Engineer: The target is a plasmid maintenance system killer protein from Lactobacillales, or possibly one domain of it, and the binder is an 81-residue helical minibinder.

The target sequence is: MEYFGETVKLTKVLNDARLRVKKFGSDHSKRIGQRLSEFESASTLDDISRLPPARLHPLHGNYDNHFAVDVGPNWRMIIEGYDRFDELTTKPADAVTIVIVKIEDYH

The starting binder is: DAERKRKLLKEFRYNIKRRKRKMEKDPEKATDEDFAEIRALWYELQYMRKNSNRYSDAEFDAWAKRFNKELNEIEEAVESR

Co-folded model of the target and the binder:
Amino acid sequence: MEYFGETVKLTKVLNDARLRVKKFGSDHSKRIGQRLSEFESASTLDDISRLPPARLHPLHGNYDNHFAVDVGPNWRMIIEGYDRFDELTTKPADAVTIVIVKIEDYH
Amino acid sequence: DAERKRKLLKEFRYNIKRRKRKMEKDPEKATDEDFAEIRALWYELQYMRKNSNRYSDAEFDAWAKRFNKELNEIEEAVESR
Repeated sequence: MEYFGETVKLTKVLNDARLRVKKFGSDHSKRIGQRLSEFESASTLDDISRLPPARLHPLHGNYDNHFAVDVGPNWRMIIEGYDRFDELTTKPADAVTIVIVKIEDYH
Repeated sequence: DAERKRKLLKEFRYNIKRRKRKMEKDPEKATDEDFAEIRALWYELQYMRKNSNRYSDAEFDAWAKRFNKELNEIEEAVESR
């Protein structure tokens, strides 16, 4: 699958390991890189593991229609999936492009 | 090259669609003028998706930098209200 950041700036950070380390630290950068490699290898979002370490799961409330994956203890990557018609989808099997919305420490 | 341009145009498509959706969910901050600016950028993007092969890499990159700057300016203006 292709992935993009919510902004061009975020996409540049995601695609440059040195910028990732600078922004998120070495350990989180490594885990972010693992998640991005998993997205690249997957055909749809349905191929992403619901088990640790990725632990793909839907979000609700303020992030309704979003998913998250883990990128370390208490850290998550919030994403949206888009279908083959470039429309937002909440069905992992239909999602063929990922937009990364935010990477955050959550508690 | 053509693959790099294709990916960037696709990225811009998602960025602009997300911006529009965020503005629709926050009508107290987003004005009719903001939506008109987004619509203008959308038409500009559709033109470049069809016509990017008519431009040098340098011309395309200059356009892409301006497109991204204008989209970010709309976001900053909306969020500042």

Where do they meet?

Analyst: The binder's first helix lies across target strands carrying Phe4, Tyr82 and Val99, beside a helix bearing Val8 and Thr11. The site also includes the target's acidic Glu2, Glu6, Glu80, Asp86 and Glu87. All structures and binding outcomes here are predicted, not measured. Each mutant is compared with the parent sequence, meaning the best design so far.

Engineer: What does the binder swap Glu11Tyr do to binding?

Analyst: It is predicted to impair binding severely. The binder's Glu11 rests against target Phe4, Val8 and Thr11 and hydrogen-bonds to that threonine. A rigid ring may not fit there, but the mutant cannot be placed reliably, so its contacts are unknown.

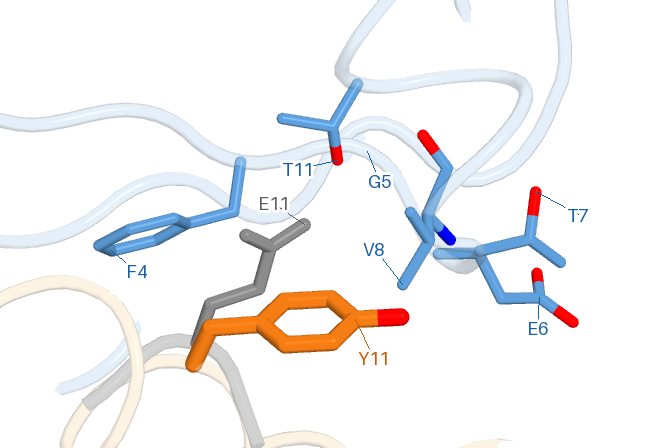
Glu11Tyr near target Phe4, Val8 and Thr11, with the old side chain gray, the new one orange and target residues blue. Dashes in these pictures mark polar contacts in a single prediction; some don't hold up in repeat predictions, and the text doesn't count them.

Engineer: What verdict would you give Arg13Leu?

Analyst: Favourable; predicted binding goes up. This first-helix position gives up its salt bridge to target Asp86 but still touches that residue. Binder Lys17 gains a hydrogen bond to the same aspartate's backbone, and binder Arg18 gains one to target His66. Leucine may let its neighbours settle better, and it joins the parent sequence.

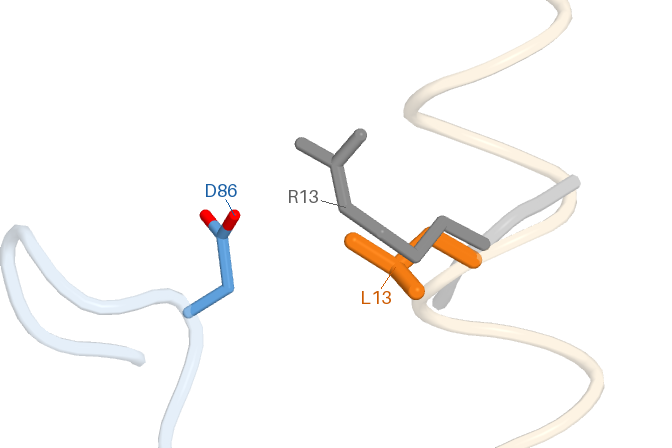
Arg13Leu beside target Asp86.

Engineer: If Arg6His were made, would binding suffer?

Analyst: Yes, it is expected to suffer. Early in the first helix, binder Arg6 forms a salt bridge with target Glu2. Histidine keeps no lasting contact, probably because it is shorter and mostly uncharged. Binder Lys17 also loses its hydrogen bond to the target backbone. Arginine stays.

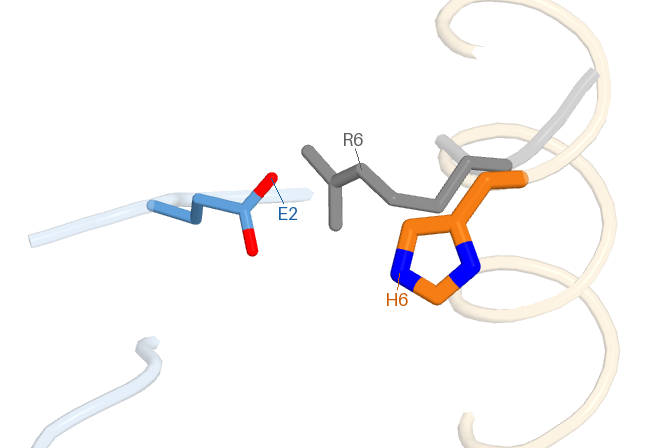
Arg6His beside target Glu2.

Engineer: Does Phe12Ile improve recognition of the target?

Analyst: No, predicted recognition worsens sharply. The binder's Phe12 leans on target Val8, while isoleucine makes no consistent contact. Both are hydrophobic, so the ring's reach or shape may be what matters. A new salt bridge from binder Lys10 to target Asp86 does not rescue the mutant.

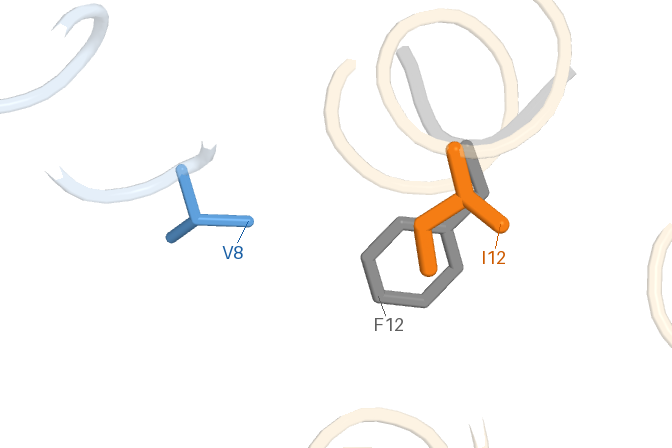
Phe12Ile beside target Val8.

Engineer: Is Asn68Thr likely to hurt the interaction?

Analyst: Yes, the prediction is that it hurts. Both side chains touch target Val8 from the third helix, so the cause may lie elsewhere. Binder Glu11 loses contact with that valine, and binder Lys17 loses its salt bridge to target Glu87. Those losses may outweigh new contacts with target Glu6 and Thr7. Asparagine stays.

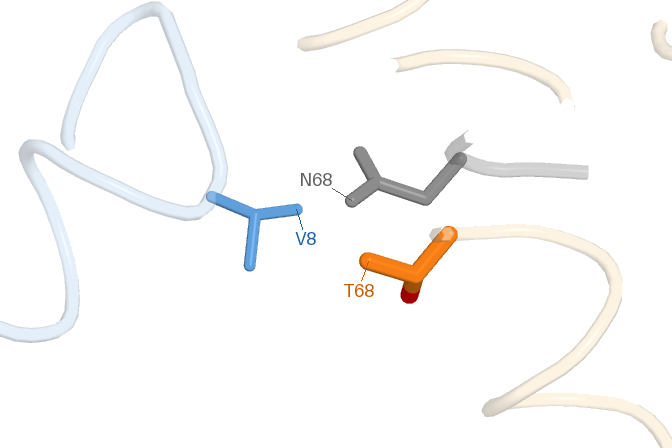
Asn68Thr beside target Val8.

Engineer: Suppose someone swaps in Tyr14Leu. Is that an upgrade?

Analyst: Yes, a predicted upgrade. From the middle of the first helix, tyrosine contacts target Phe4, Tyr82, Asp86, Thr97 and Val99, with a hydrogen bond to the aspartate. Leucine keeps only the two rings and the valine, which suit its nonpolar surface. Binder Lys10 now pairs with target Asp86 and hydrogen-bonds to target Thr97, perhaps using the vacated space. The parent sequence takes this swap.

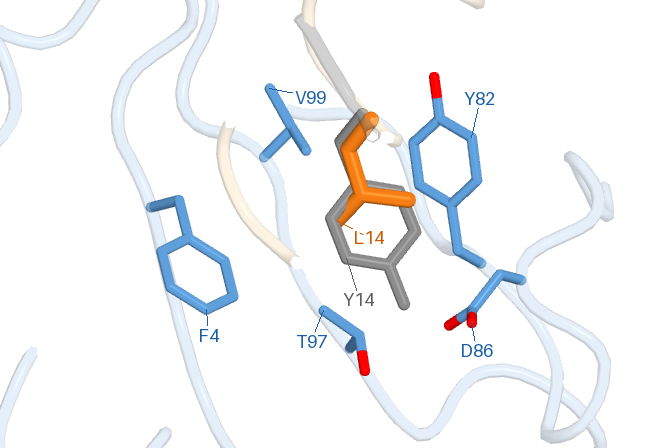
Tyr14Leu among target Phe4, Tyr82, Asp86, Thr97 and Val99.

Engineer: Explain what Lys10Arg, Glu11Met, Leu14Tyr and Asn15Gln do together.

Analyst: They greatly impair predicted binding. All lie in the first helix. Arginine keeps the salt bridges to target Glu2 and Asp86 but no longer nestles against target Thr97. Methionine preserves the glutamate's packing without its hydrogen bond, tyrosine recovers its earlier contacts, and glutamine still bonds to the backbone of target Glu6. Binder Phe12 slips off target Val8. Restoring tyrosine undoes an earlier gain and probably contributes, but no single swap can be blamed for the whole drop.

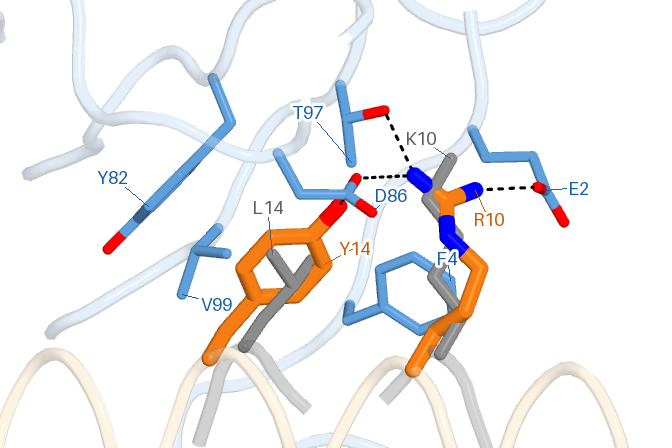
Leu14Tyr and Lys10Arg with target Glu2, Phe4, Tyr82, Asp86, Thr97 and Val99.

Engineer: What is your verdict on Lys7Arg, Ile38Leu, Asn68Asp and Glu75Asp combined?

Analyst: Neutral; computed binding is about flat. Binder Lys7 only grazes target Glu2 and Phe4, whereas arginine forms a salt bridge with that glutamate. Binder position 38, in the second helix, stays out of contact, position 68 still touches target Val8, and position 75 no longer puts a negative charge near target Glu6. The charge changes look helpful but bring no net gain, so the parent sequence stands.

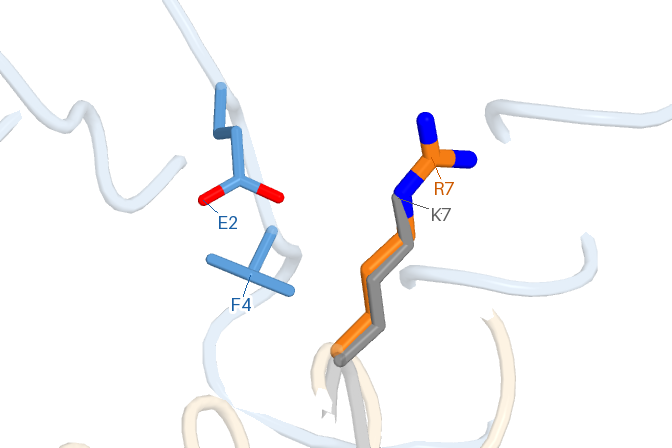
Lys7Arg near target Glu2 and Phe4.

Engineer: Would binding suffer with Arg21Ile?

Analyst: Yes, modelled binding suffers badly. Late in the first helix, binder Arg21 forms a salt bridge with target Glu80, hydrogen-bonds to target Tyr82 and lies against target Leu88. Isoleucine keeps none of this, presumably because it lacks the length, charge and hydrogen-bond donors.

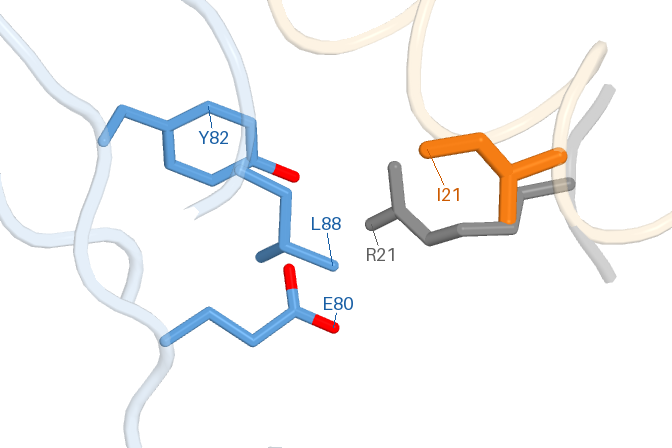
Arg21Ile near target Glu80, Tyr82 and Leu88.

Engineer: Do Lys5Val, Glu11Met, Arg18His and Glu37Ala confer better recognition?

Analyst: No, recognition is predicted to be far worse. Binder positions 5 and 37 make no lasting contact before or after, and methionine again keeps the packing but drops the hydrogen bond. In the first helix, binder Arg18 forms salt bridges with target Glu6 and Glu80, where histidine offers hydrogen bonds instead. Losing a positive charge between those acids is a plausible cause, though this mutant does not isolate it.

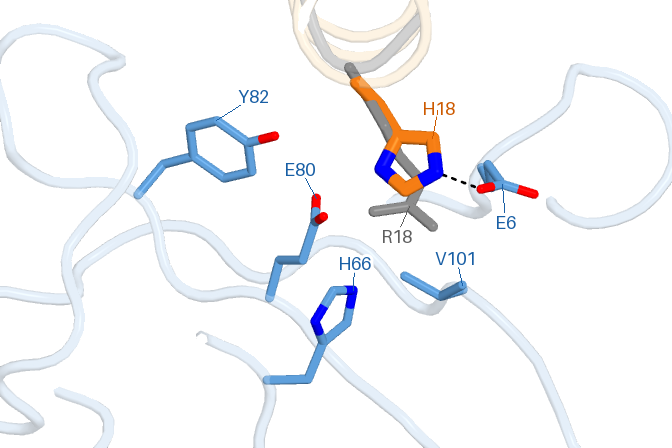
Arg18His among target Glu6, His66, Glu80, Tyr82 and Val101.

Engineer: Is Asp26Asn likely to harm the interaction?

Analyst: No, the predicted interaction stays about the same. This position lies in a binder loop, and neither side chain engages the target, which probably explains why its charge matters little. The swap is not kept.

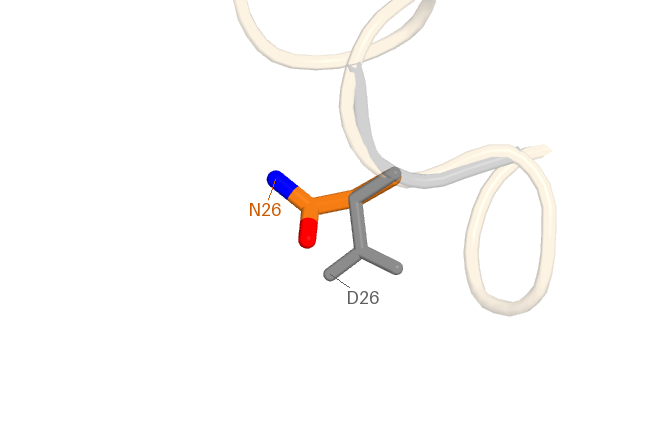
Asp26Asn, with no target residue close enough to draw.

Engineer: Suppose Lys17Gln goes in. Would that be an upgrade?

Analyst: No, a predicted downgrade. Glutamine preserves this first-helix position's hydrogen bond to the backbone of target Asp86 but loses the salt bridge to target Glu87. Contacts around binder Arg18 shift too. This acidic target loop seems to prefer a positive partner, and lysine stays.

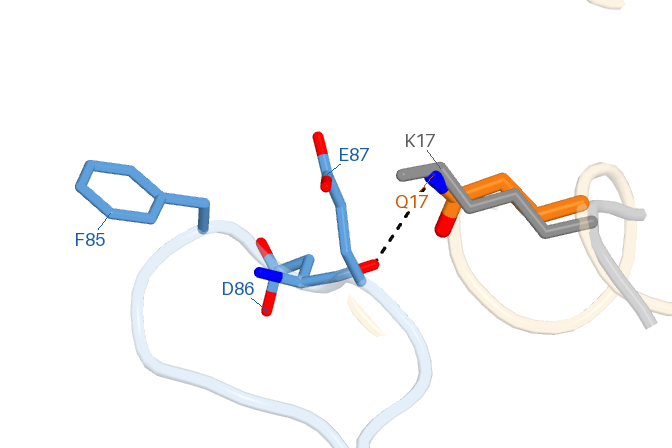
Lys17Gln beside target Phe85, Asp86 and Glu87.

Engineer: What does Glu70Lys do to binding?

Analyst: It leaves computed binding essentially unchanged. Neither residue holds a contact with the target from this third-helix position, so even a charge reversal appears to go unfelt. The parent sequence stands.

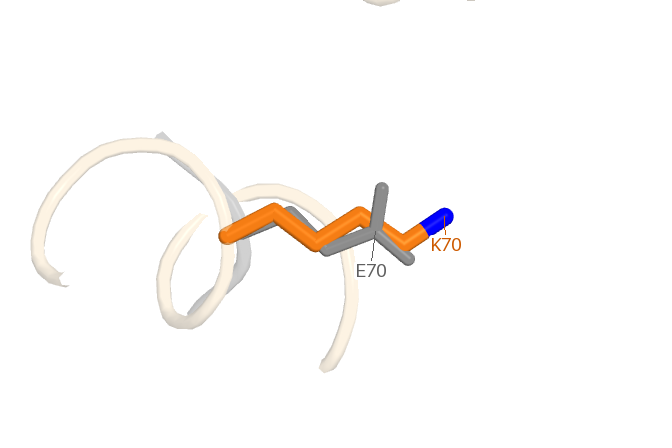
Glu70Lys, with no target residue near enough to show.

Engineer: How would you judge Glu75Thr?

Analyst: Neutral; expected binding is roughly level. Binder Glu75, in the third helix, sits near the similarly charged target Glu6. Threonine removes that pairing and adds no contact of its own, which suggests any repulsion is mild. It is not carried forward.

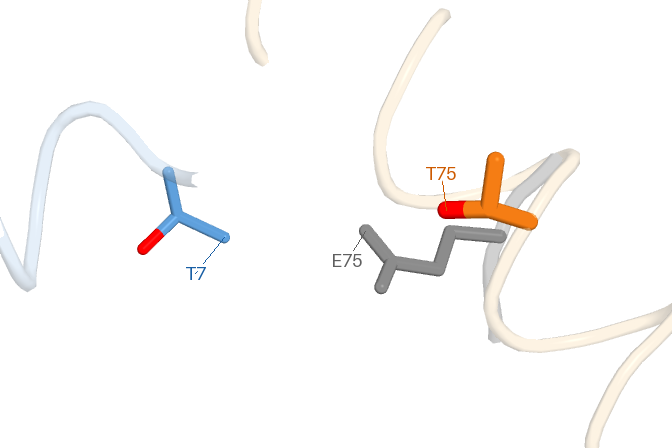
Glu75Thr near target Thr7.

Engineer: If Leu14Trp were made, would binding suffer?

Analyst: Yes, it is predicted to suffer greatly. Leucine fits against target Phe4, Tyr82 and Val99, while the tryptophan mutant has no trustworthy bound arrangement. Since tyrosine also fares worse than leucine here, limited room is a reasonable inference. Leucine stays.

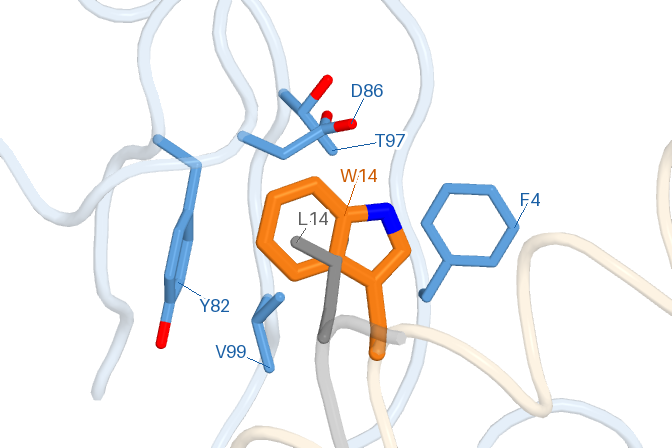
Leu14Trp among target Phe4, Tyr82, Asp86, Thr97 and Val99.

Engineer: Does combining Glu11Met, Asn15Met, Tyr43Asp and Glu70Lys improve recognition?

Analyst: Yes, predicted recognition improves, and this mutant becomes the parent sequence. Binder Met11 covers target Phe4, Val8 and Thr11 without the glutamate's hydrogen bond. Binder Met15 gives up a hydrogen bond to the backbone of target Glu6 and only brushes it and target Thr7. Binder positions 43 and 70 remain out of contact, while binder Lys22 gains a salt bridge to target Glu6 and binder Arg18 shifts onto target Tyr82.

These contacts do not clearly explain the gain. Glu70Lys is neutral alone, and Glu11Met also appears in much poorer mutants, so the credit belongs to the combination.

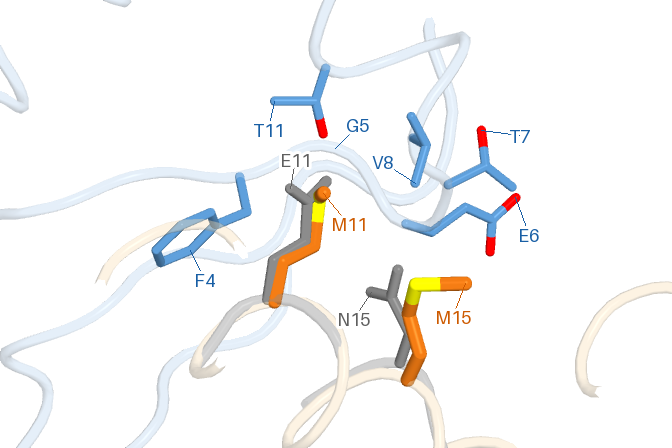
Glu11Met and Asn15Met near target Phe4, Glu6, Thr7, Val8 and Thr11.

Engineer: Is Asp57Glu likely to hurt the interaction?

Analyst: No, it is expected to stay much the same. The swap lengthens an acidic side chain in a binder loop, and neither version settles against the target. Aspartate stays.

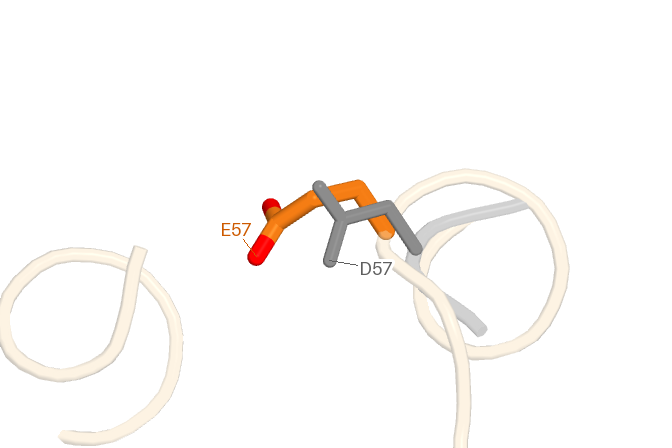
Asp57Glu, with no target residue within drawing range.

Engineer: Suppose someone swaps in Leu8Thr. Is that an upgrade?

Analyst: No, the prediction is more of a wash. In the first helix, binder Leu8 only skims target Val8, so little is apparently lost when threonine makes no lasting contact. Binder Met15 settles onto target Thr7 and Val8 without a clear benefit, and the swap is not kept.

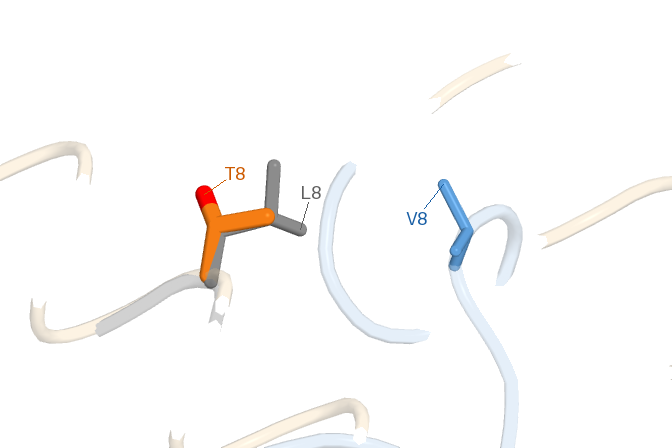
Leu8Thr near target Val8.

Engineer: Which design comes out best overall?

Analyst: The one carrying Glu11Met, Arg13Leu, Tyr14Leu, Asn15Met, Tyr43Asp and Glu70Lys. It is predicted to bind far better than the starting binder, and its interface is modelled with confidence.

Its sequence is: DAERKRKLLKMFLLMIKRRKRKMEKDPEKATDEDFAEIRALWDELQYMRKNSNRYSDAEFDAWAKRFNKKLNEIEEAVESR

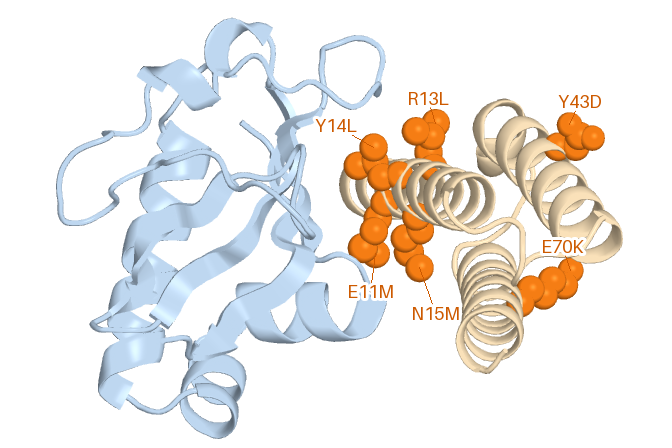
The whole final complex, with the target pale blue, the binder pale orange and side chains that differ from the start as orange spheres.

Engineer: So what does this target want from a binder?

Analyst: The predictions favour a helix with a hydrophobic centre bordered by long, positive side chains. At binder position 14, they favour leucine against target Phe4, Tyr82 and Val99. On the binder, leucine also beats arginine at 13, and phenylalanine beats isoleucine at 12, although the ring's contact with target Val8 is absent from the best design. Binder position 11 accommodates a flexible glutamate or, in the right company, methionine, and position 68 does better with asparagine than threonine.

Around that centre, they favour binder Arg6 facing target Glu2, binder Lys10 between target Glu2 and Asp86, binder Lys17 facing target Glu87, and binder Arg21 reaching target Glu80 and Tyr82. Binder Arg18, between target Glu6 and Glu80, probably belongs with them, though it changes only alongside other swaps.

They argue against tyrosine at binder position 11, large rings at 14, and shorter, uncharged replacements at 6, 17 and 21. Single swaps at the fringe or away from the interface make little predicted difference.